The target is a bacterial ferredoxin.

Target sequence: MTYIVTEYCEKCKYTDCVEVCPVEAFHEGPEMLYINPETCIDCNACVEECPVEAIYADVDVPEKWEHYTQLNADKCDEYPVIIESKDPLPTARTLEEIQSSGV

Starting minibinder sequence: SKPRRREILSEIKRMLLEAMAAIMNGDDPKYIYNLIFDILEYLKEKGPKDKKAVEFARSVIYHILEKLKEKGKYDEEKAREVRRRLREFDNQ

In silico complex, binder last:
């Protein structure tokens, strides 16, 4: 079991989740974060911290986002660990904006 | 927002980092078990009914115990007491 970052993180990159991760499982890509499944200890703390609800336990992920499980596993190795929060991307949207736009 | 929960999680994370450093340094396992008990006492004082804080602490404590086991420093009697204290939060 692991946790995964999904579509709503893309182009937003809110990093509130990084602050609560006890094991430094998050890696920073240019447009989103990724969780390393080998590092994650399944504490669930990051889920409620994401302002755009982008993070799921892999067993709870909506069907449309199932491919993010492998994407997180593959991409985390390509990017550095992030251990401190930072400002979101200038393209960041609120959850309401994302849900109303359908993108 | 849950500012109290974030503060609890932050302190538990600090104690985890201290325990992991102690494990890596080969410190006396008695000290590392005392850090685990400190996490339990901290949780009892600050958020014993916060189920998400309790589950976070449980995950952290089990991670420390697994690392002690990997290093051949697992103490079954102390681990049993840790599990007993964790169960006390389940009755809240």
């Amino acid at each position: 079991m692991t946790y995964i970052v999904t579509e709503y993180c893309e182009k937003c990159k809110y990093t509130d989740c990084v602050e609560v991760c006890p094991v430094e499982a998050f890696h920073e890509g240019p447009e989103m974060l990724y969780i390393n499944p080998e590092t994650c200890i399944d504490c669930n703390a990051c889920v409620e911290e994401c302002p755009v609800e982008a993070i799921y336990a892999d067993v709870d992920v909506p069907e449309k986002w199932e491919h993010y499980t492998q994407l997180n596993a593959d991409k985390c190795d390509e990017y550095p660990v992030i251990i401190e929060s930072k400002d979101p991307l200038p393209t960041a949207r609120t959850l309401e904006e994302i849900q109303s736009s359908g993108v | 927002s849950k500012p109290r929960r974030r503060e609890i999680l932050s302190e538990i994370k600090r104690m985890l980092l201290e325990a992991m450093a102690a494990i890596m340094n080969g410190d006396d396992p008695k000290y590392i078990y005392n850090l685990i008990f400190d996490i339990l006492e901290y949780l009892k004082e600050k958020g014993p009914k916060d189920k998400k804080a309790v589950e976070f602490a449980r995950s952290v404590i089990y991670h420390i115990l697994e690392k002690l086991k990997e290093k051949g420093k697992y103490d079954e009697e102390k681990a049993r007491e840790v599990r007993r204290r964790l169960r006390e939060f389940d009755n809240q």

No experimental data stand behind the structures or binding outcomes below; all are computed predictions.

## Trial 1: Y31H and K52E

In the Y31H/K52E variant, the binder's predicted hold on the target is far weaker than in the starting design, which remains the parent. In the parent, Tyr31 on helix 2 makes no lasting target contact, while Lys52 on helix 3 forms a salt bridge with target Glu48. The variant cannot be placed reliably on the target. Repulsion between the new glutamate and Glu48 is a plausible cause, but neither edit is tested alone.

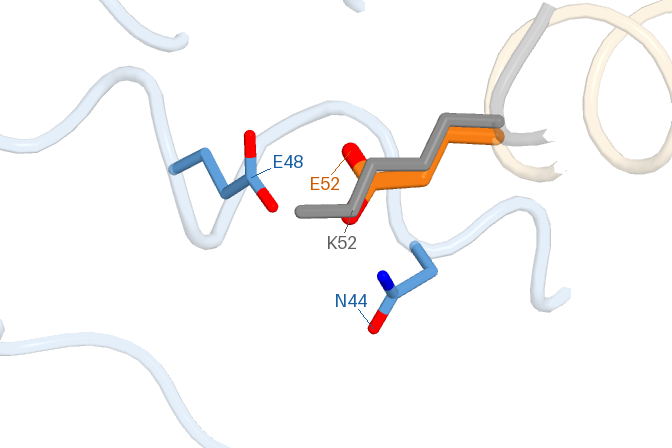
K52E near target Asn44 and Glu48, with the old side chain in gray, the new one in orange and target residues in blue. The close-ups each come from a single predicted structure, whose polar contacts are dashed; the description keeps to bonds found in a majority of the models.

## Trial 2: F56L

F56L on the binder sends predicted binding sharply down from the parent and is not kept. Phe56, on helix 3, rests against target Pro22, Cys43 and Ala45, whereas the variant has no well-defined binding mode. Leucine is also hydrophobic, but probably lacks the broad, flat face needed to span this patch.

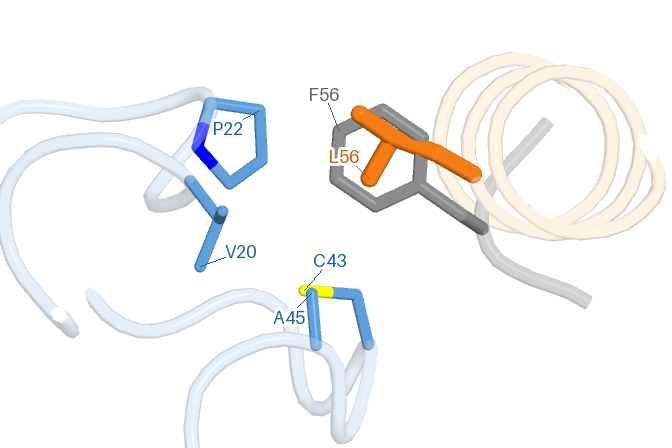
F56L with target Val20, Pro22, Cys43 and Ala45.

## Trial 3: F56Y

The F56Y variant shows improved predicted binding and becomes the parent. Tyr56 retains the packing against target Pro22, Cys43 and Ala45 and adds a hydrogen bond to the backbone of target Val20. The hydroxyl appears to supply a polar anchor without disturbing the fit of the ring.

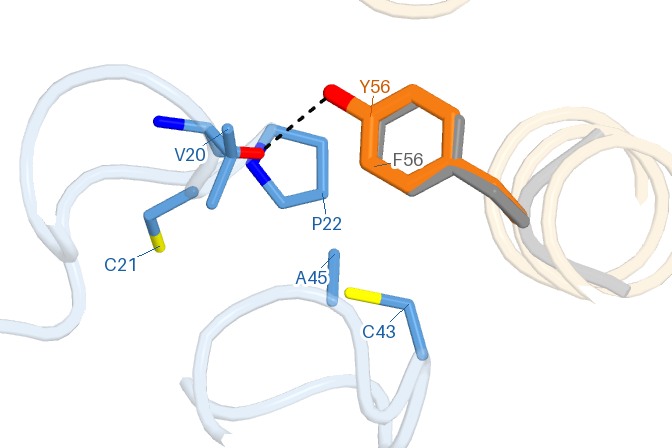
F56Y with target Val20, Cys21, Pro22, Cys43 and Ala45.

## Trial 4: K52N and Y56V

Together, K52N and Y56V are predicted to underperform the parent by a wide margin, and both are dropped. Asn52 only grazes target Asn44 and Glu48, where lysine made a salt bridge. Val56 still meets target Cys43 and Ala45 but loses Pro22 and the hydrogen bond to Val20. Binder His63 also loses a contact with target Val23. Removing the charge and removing the ring may both contribute.

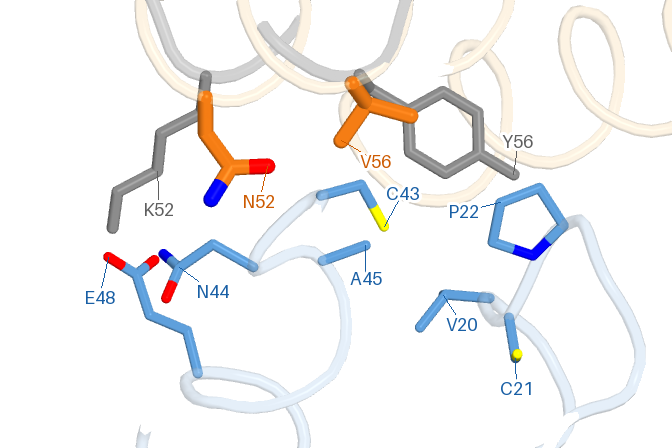
Y56V and K52N with target residues including Val20, Pro22, Cys43, Asn44, Ala45 and Glu48.

## Trial 5: E55H

With E55H, the binder's modelled hold on the target is stronger, and the edit is carried forward. Glu55, on helix 3, has no consistent partner on the target. His55 forms a hydrogen bond to the backbone of target Asp42 and lies against Cys43. The gain could come from these contacts, from removing a negative charge near an acidic surface, or from both.

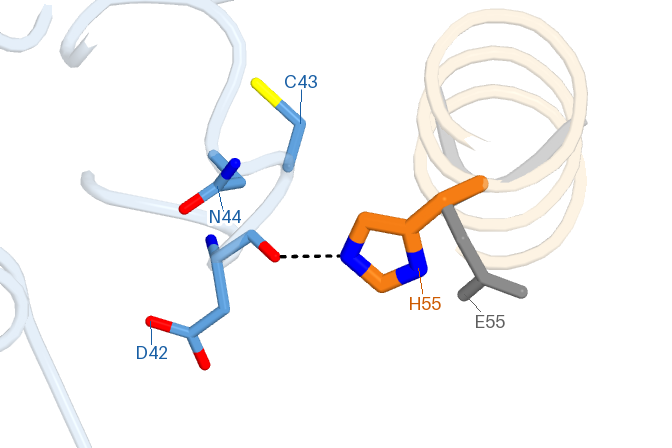
E55H beside target Asp42, Cys43 and Asn44.

## Trial 6: H55L

H55L leaves predicted binding about level with the parent, so His55 stays. Leucine keeps the contact with target Cys43 but cannot form the hydrogen bond to Asp42. That bond therefore seems dispensable, and the advantage over glutamate may lie in covering Cys43 without a negative charge.

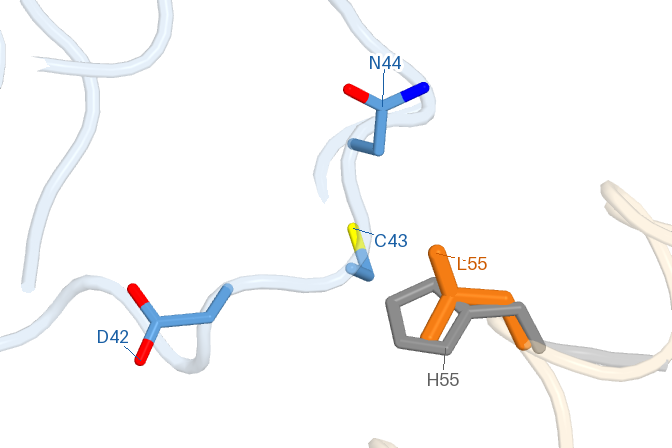
H55L beside target Asp42, Cys43 and Asn44.

## Trial 7: L9R and L16F

The L9R/L16F variant shows better computed binding and becomes the parent. Both positions lie on helix 1. Where Leu9 only brushes target Ala45, Arg9 packs against Val20 and Ala45 and forms salt bridges with Glu48 and Glu49. Its long aliphatic stem and charged tip seem suited to a nonpolar patch bordered by acids. Phe16 keeps leucine's contact with target Pro22 and extends to Val23.

Elsewhere, packing is lost between binder Arg6 and target Glu49, and between binder His63 and target Val23. This trial alone cannot apportion the net gain between the edits.

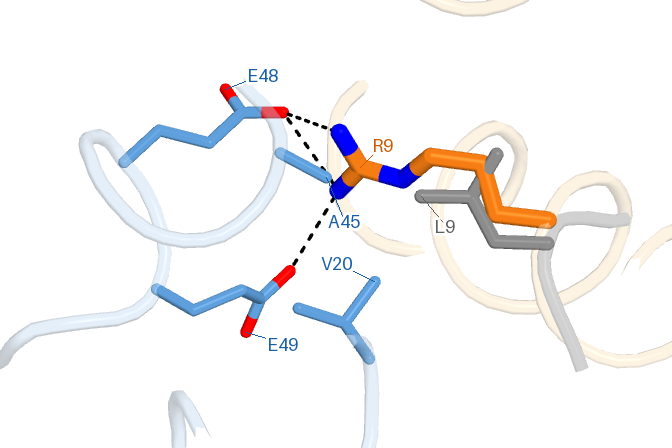
L9R with target Val20, Ala45, Glu48 and Glu49.

## Trial 8: H63I

H63I is predicted to fall far short of the parent and is not kept. At this helix 3 position, histidine and isoleucine both pack against target Ile41, so the contacts do not explain the loss.

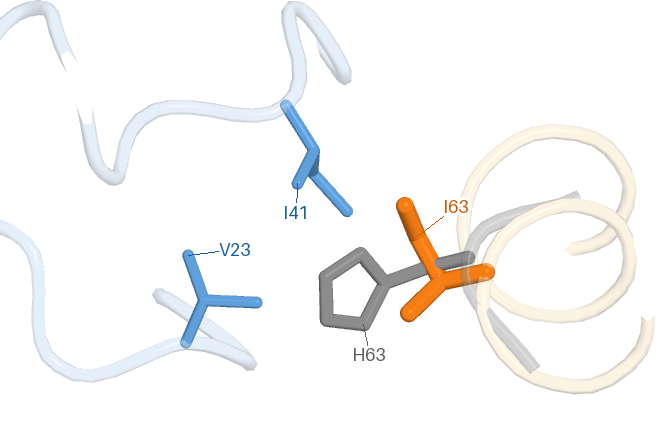
H63I near target Val23 and Ile41.

## Trial 9: R6N

In the R6N variant, the binder's expected grip on the target is much weaker, and Arg6 is retained. The arginine, on helix 1, forms a salt bridge with target Glu49, which the shorter, neutral asparagine scarcely reaches. Target Glu48 also loses its backbone hydrogen bond and packing with binder Lys2, and its salt bridge with binder Arg5. Arg6 may thus help hold the start of the helix against the target's glutamates.

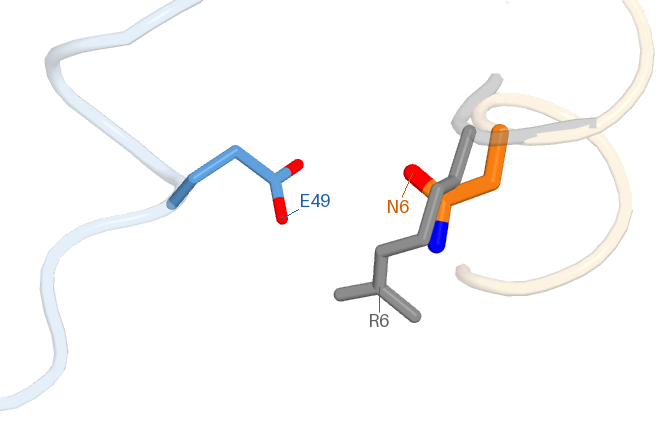
R6N beside target Glu49.

## Trial 10: R6Y

R6Y takes predicted binding far below that of the parent and is discarded. Tyr6 lies against target Glu19 and Val20, giving up the salt bridge to Glu49. Binder Lys2 again loses its contacts with target Glu48, and binder Arg9 no longer packs against target Val20. Taken with R6N, this suggests that position 6 needs a positive charge that added packing does not replace.

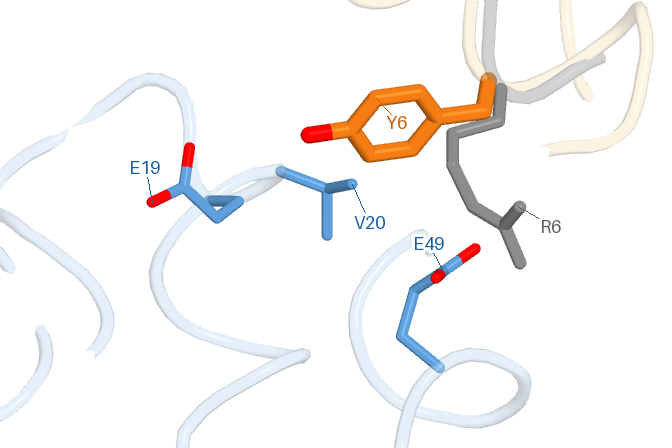
R6Y with target Glu19, Val20 and Glu49.

## Trial 11: Y56L

The Y56L variant shows greatly reduced predicted binding, so the parent stands. In the parent, Tyr56 packs against target Val20, Pro22, Cys43 and Ala45 and hydrogen-bonds to the Val20 backbone. With leucine, no dependable arrangement of the complex emerges. Since leucine also fares poorly against phenylalanine, the missing ring probably matters beyond the missing hydroxyl.

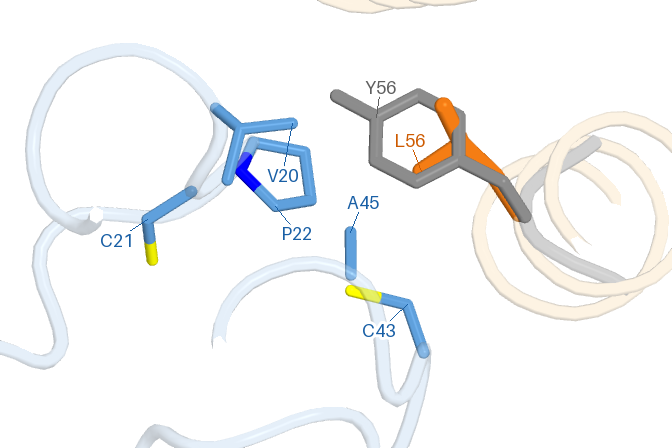
Y56L, with the variant laid onto the parent's pose, near target Val20, Cys21, Pro22, Cys43 and Ala45.

## Trial 12: F16L

F16L underperforms the parent by a large margin in predicted binding and is not adopted. Phe16 covers target Pro22 and Val23, but Leu16 makes no stable contact, and the binder shifts. Binder Lys13 gains packing with target Val20 and Ala45 and a hydrogen bond to the Ala45 backbone, while binder Lys2 and Arg5 release target Glu48.

This reversal isolates a contribution from Phe16 when Arg9 is present. Leu16 does reach Pro22 in earlier parents, so its fit seems to depend on the rest of the helix.

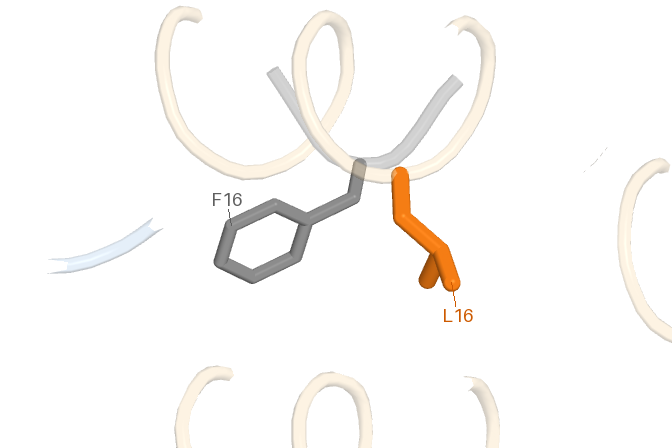
F16L, with the parent laid onto the variant's pose and no target residue close enough to be drawn.

## Trial 13: F16I

In the F16I variant, the binder's computed hold is far weaker, and Phe16 stays. Ile16 only skims target Pro22 and misses Val23, and the binder again moves. Its Lys13 gains packing and a backbone hydrogen bond at target Ala45, plus a salt bridge with Glu49, while its Lys2 and Arg5 lose target Glu48. Hydrophobicity alone appears insufficient at position 16, where the ring's reach may help keep helix 1 in place.

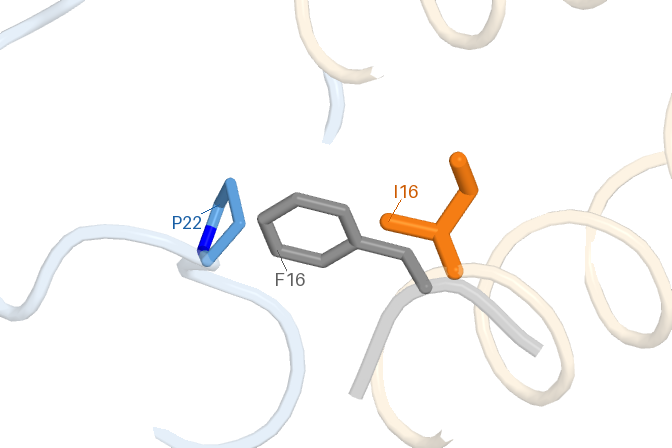
F16I near target Pro22, with the parent laid onto the variant's pose.

## Trial 14: R9I and F16Y

R9I with F16Y lowers predicted binding relative to the parent, and neither edit is kept. Ile9 still touches target Val20 but loses Ala45 and the salt bridges to Glu48 and Glu49. Tyr16 keeps target Pro22 but loses Val23. Binder Arg5 gains packing with target Glu48, while binder Tyr56 loses its packing with target Val20. The missing charge and the more polar ring are both possible causes, and their effects cannot be separated.

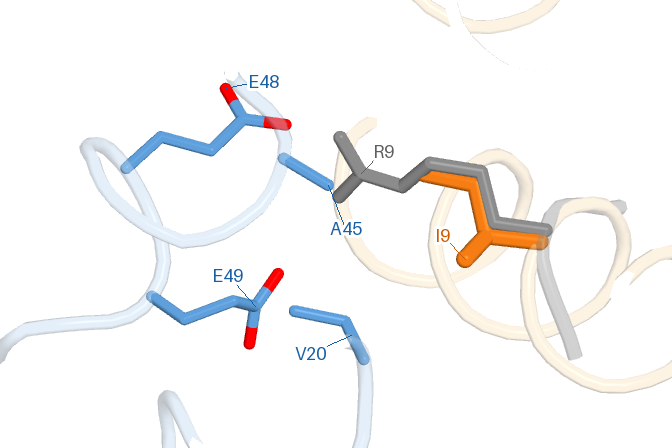
R9I with target Val20, Ala45, Glu48 and Glu49.

## Trial 15: S59M

The S59M variant shows essentially unchanged predicted binding, and the parent keeps Ser59. This helix 3 serine contacts target Cys43, whereas methionine also reaches Ile41 and Asp42. The position seems to have room for a longer side chain, though the contacts do not explain why the extra packing brings no benefit.

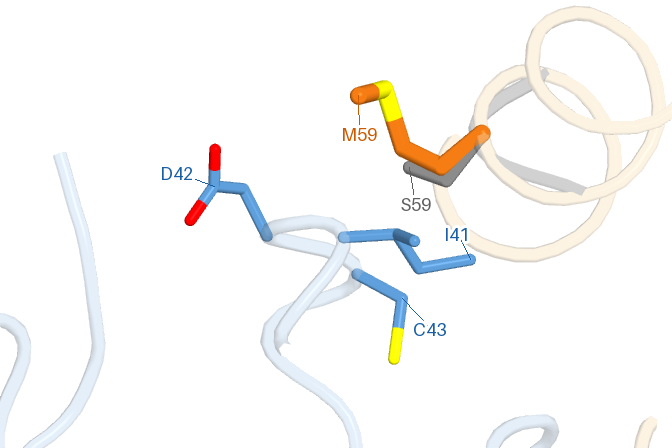
S59M beside target Ile41, Asp42 and Cys43.

## Trial 16: Y56I

Y56I is predicted to trail the parent by a wide margin and is not kept. Tyr56 spans target Val20, Pro22, Cys43 and Ala45, whereas the isoleucine variant cannot be positioned with any certainty. Like leucine and valine, isoleucine offers neither a ring nor a hydroxyl, which supports the inference that this site needs an aromatic residue.

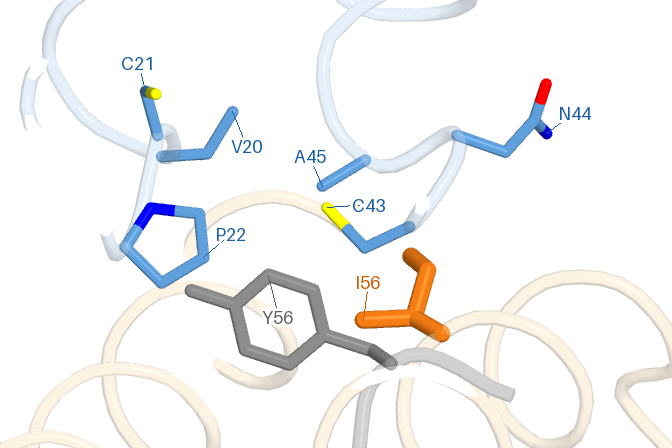
Y56I with target Val20, Cys21, Pro22, Cys43, Asn44 and Ala45.

## Final design and target preferences

The best design in the series carries L9R, L16F, E55H and F56Y. It is predicted to bind far better than the starting design, and its interface is modelled with confidence.

Final sequence: SKPRRREIRSEIKRMFLEAMAAIMNGDDPKYIYNLIFDILEYLKEKGPKDKKAVHYARSVIYHILEKLKEKGKYDEEKAREVRRRLREFDNQ

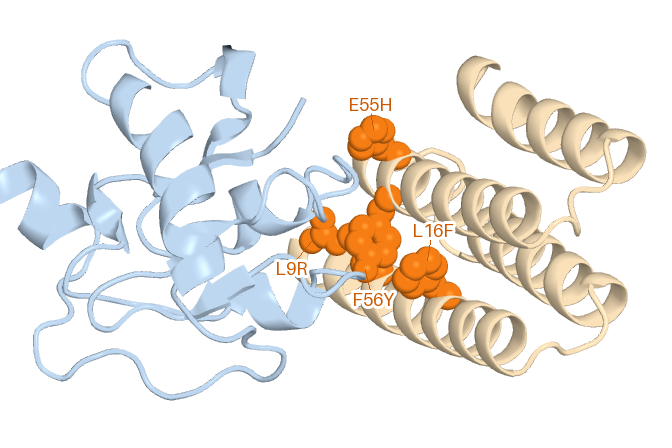
The whole final complex, with the target in pale blue, the binder in pale orange and side chains that differ from the start as orange spheres.

The predictions favor aromatic side chains around target Pro22. At binder position 56, tyrosine does best, bridging the target's Pro22 and Cys43 loops and bonding to the Val20 backbone. At position 16, phenylalanine is preferred, covering target Pro22 and Val23. Binder Lys13 and Val60 also contact Pro22, and Lys13 bonds to the backbone of target Glu19 and Cys21, although neither binder position is varied.

The predictions also favor long, positively charged side chains facing target Glu48 and Glu49. The evidence is clearest for binder Arg6. Arg9 and Lys52 are tested only in paired edits, and the roles of Lys2 and Arg5 rest on contacts alone. Along the target loop from Ile41 to Cys43, binder position 63 strongly prefers histidine to isoleucine, while position 55 accepts histidine or leucine and position 59 serine or methionine.

The predictions argue against branched aliphatic residues in place of the rings at 16 and 56, against neutral replacements for Arg6, and against glutamate at 55 and probably at 52.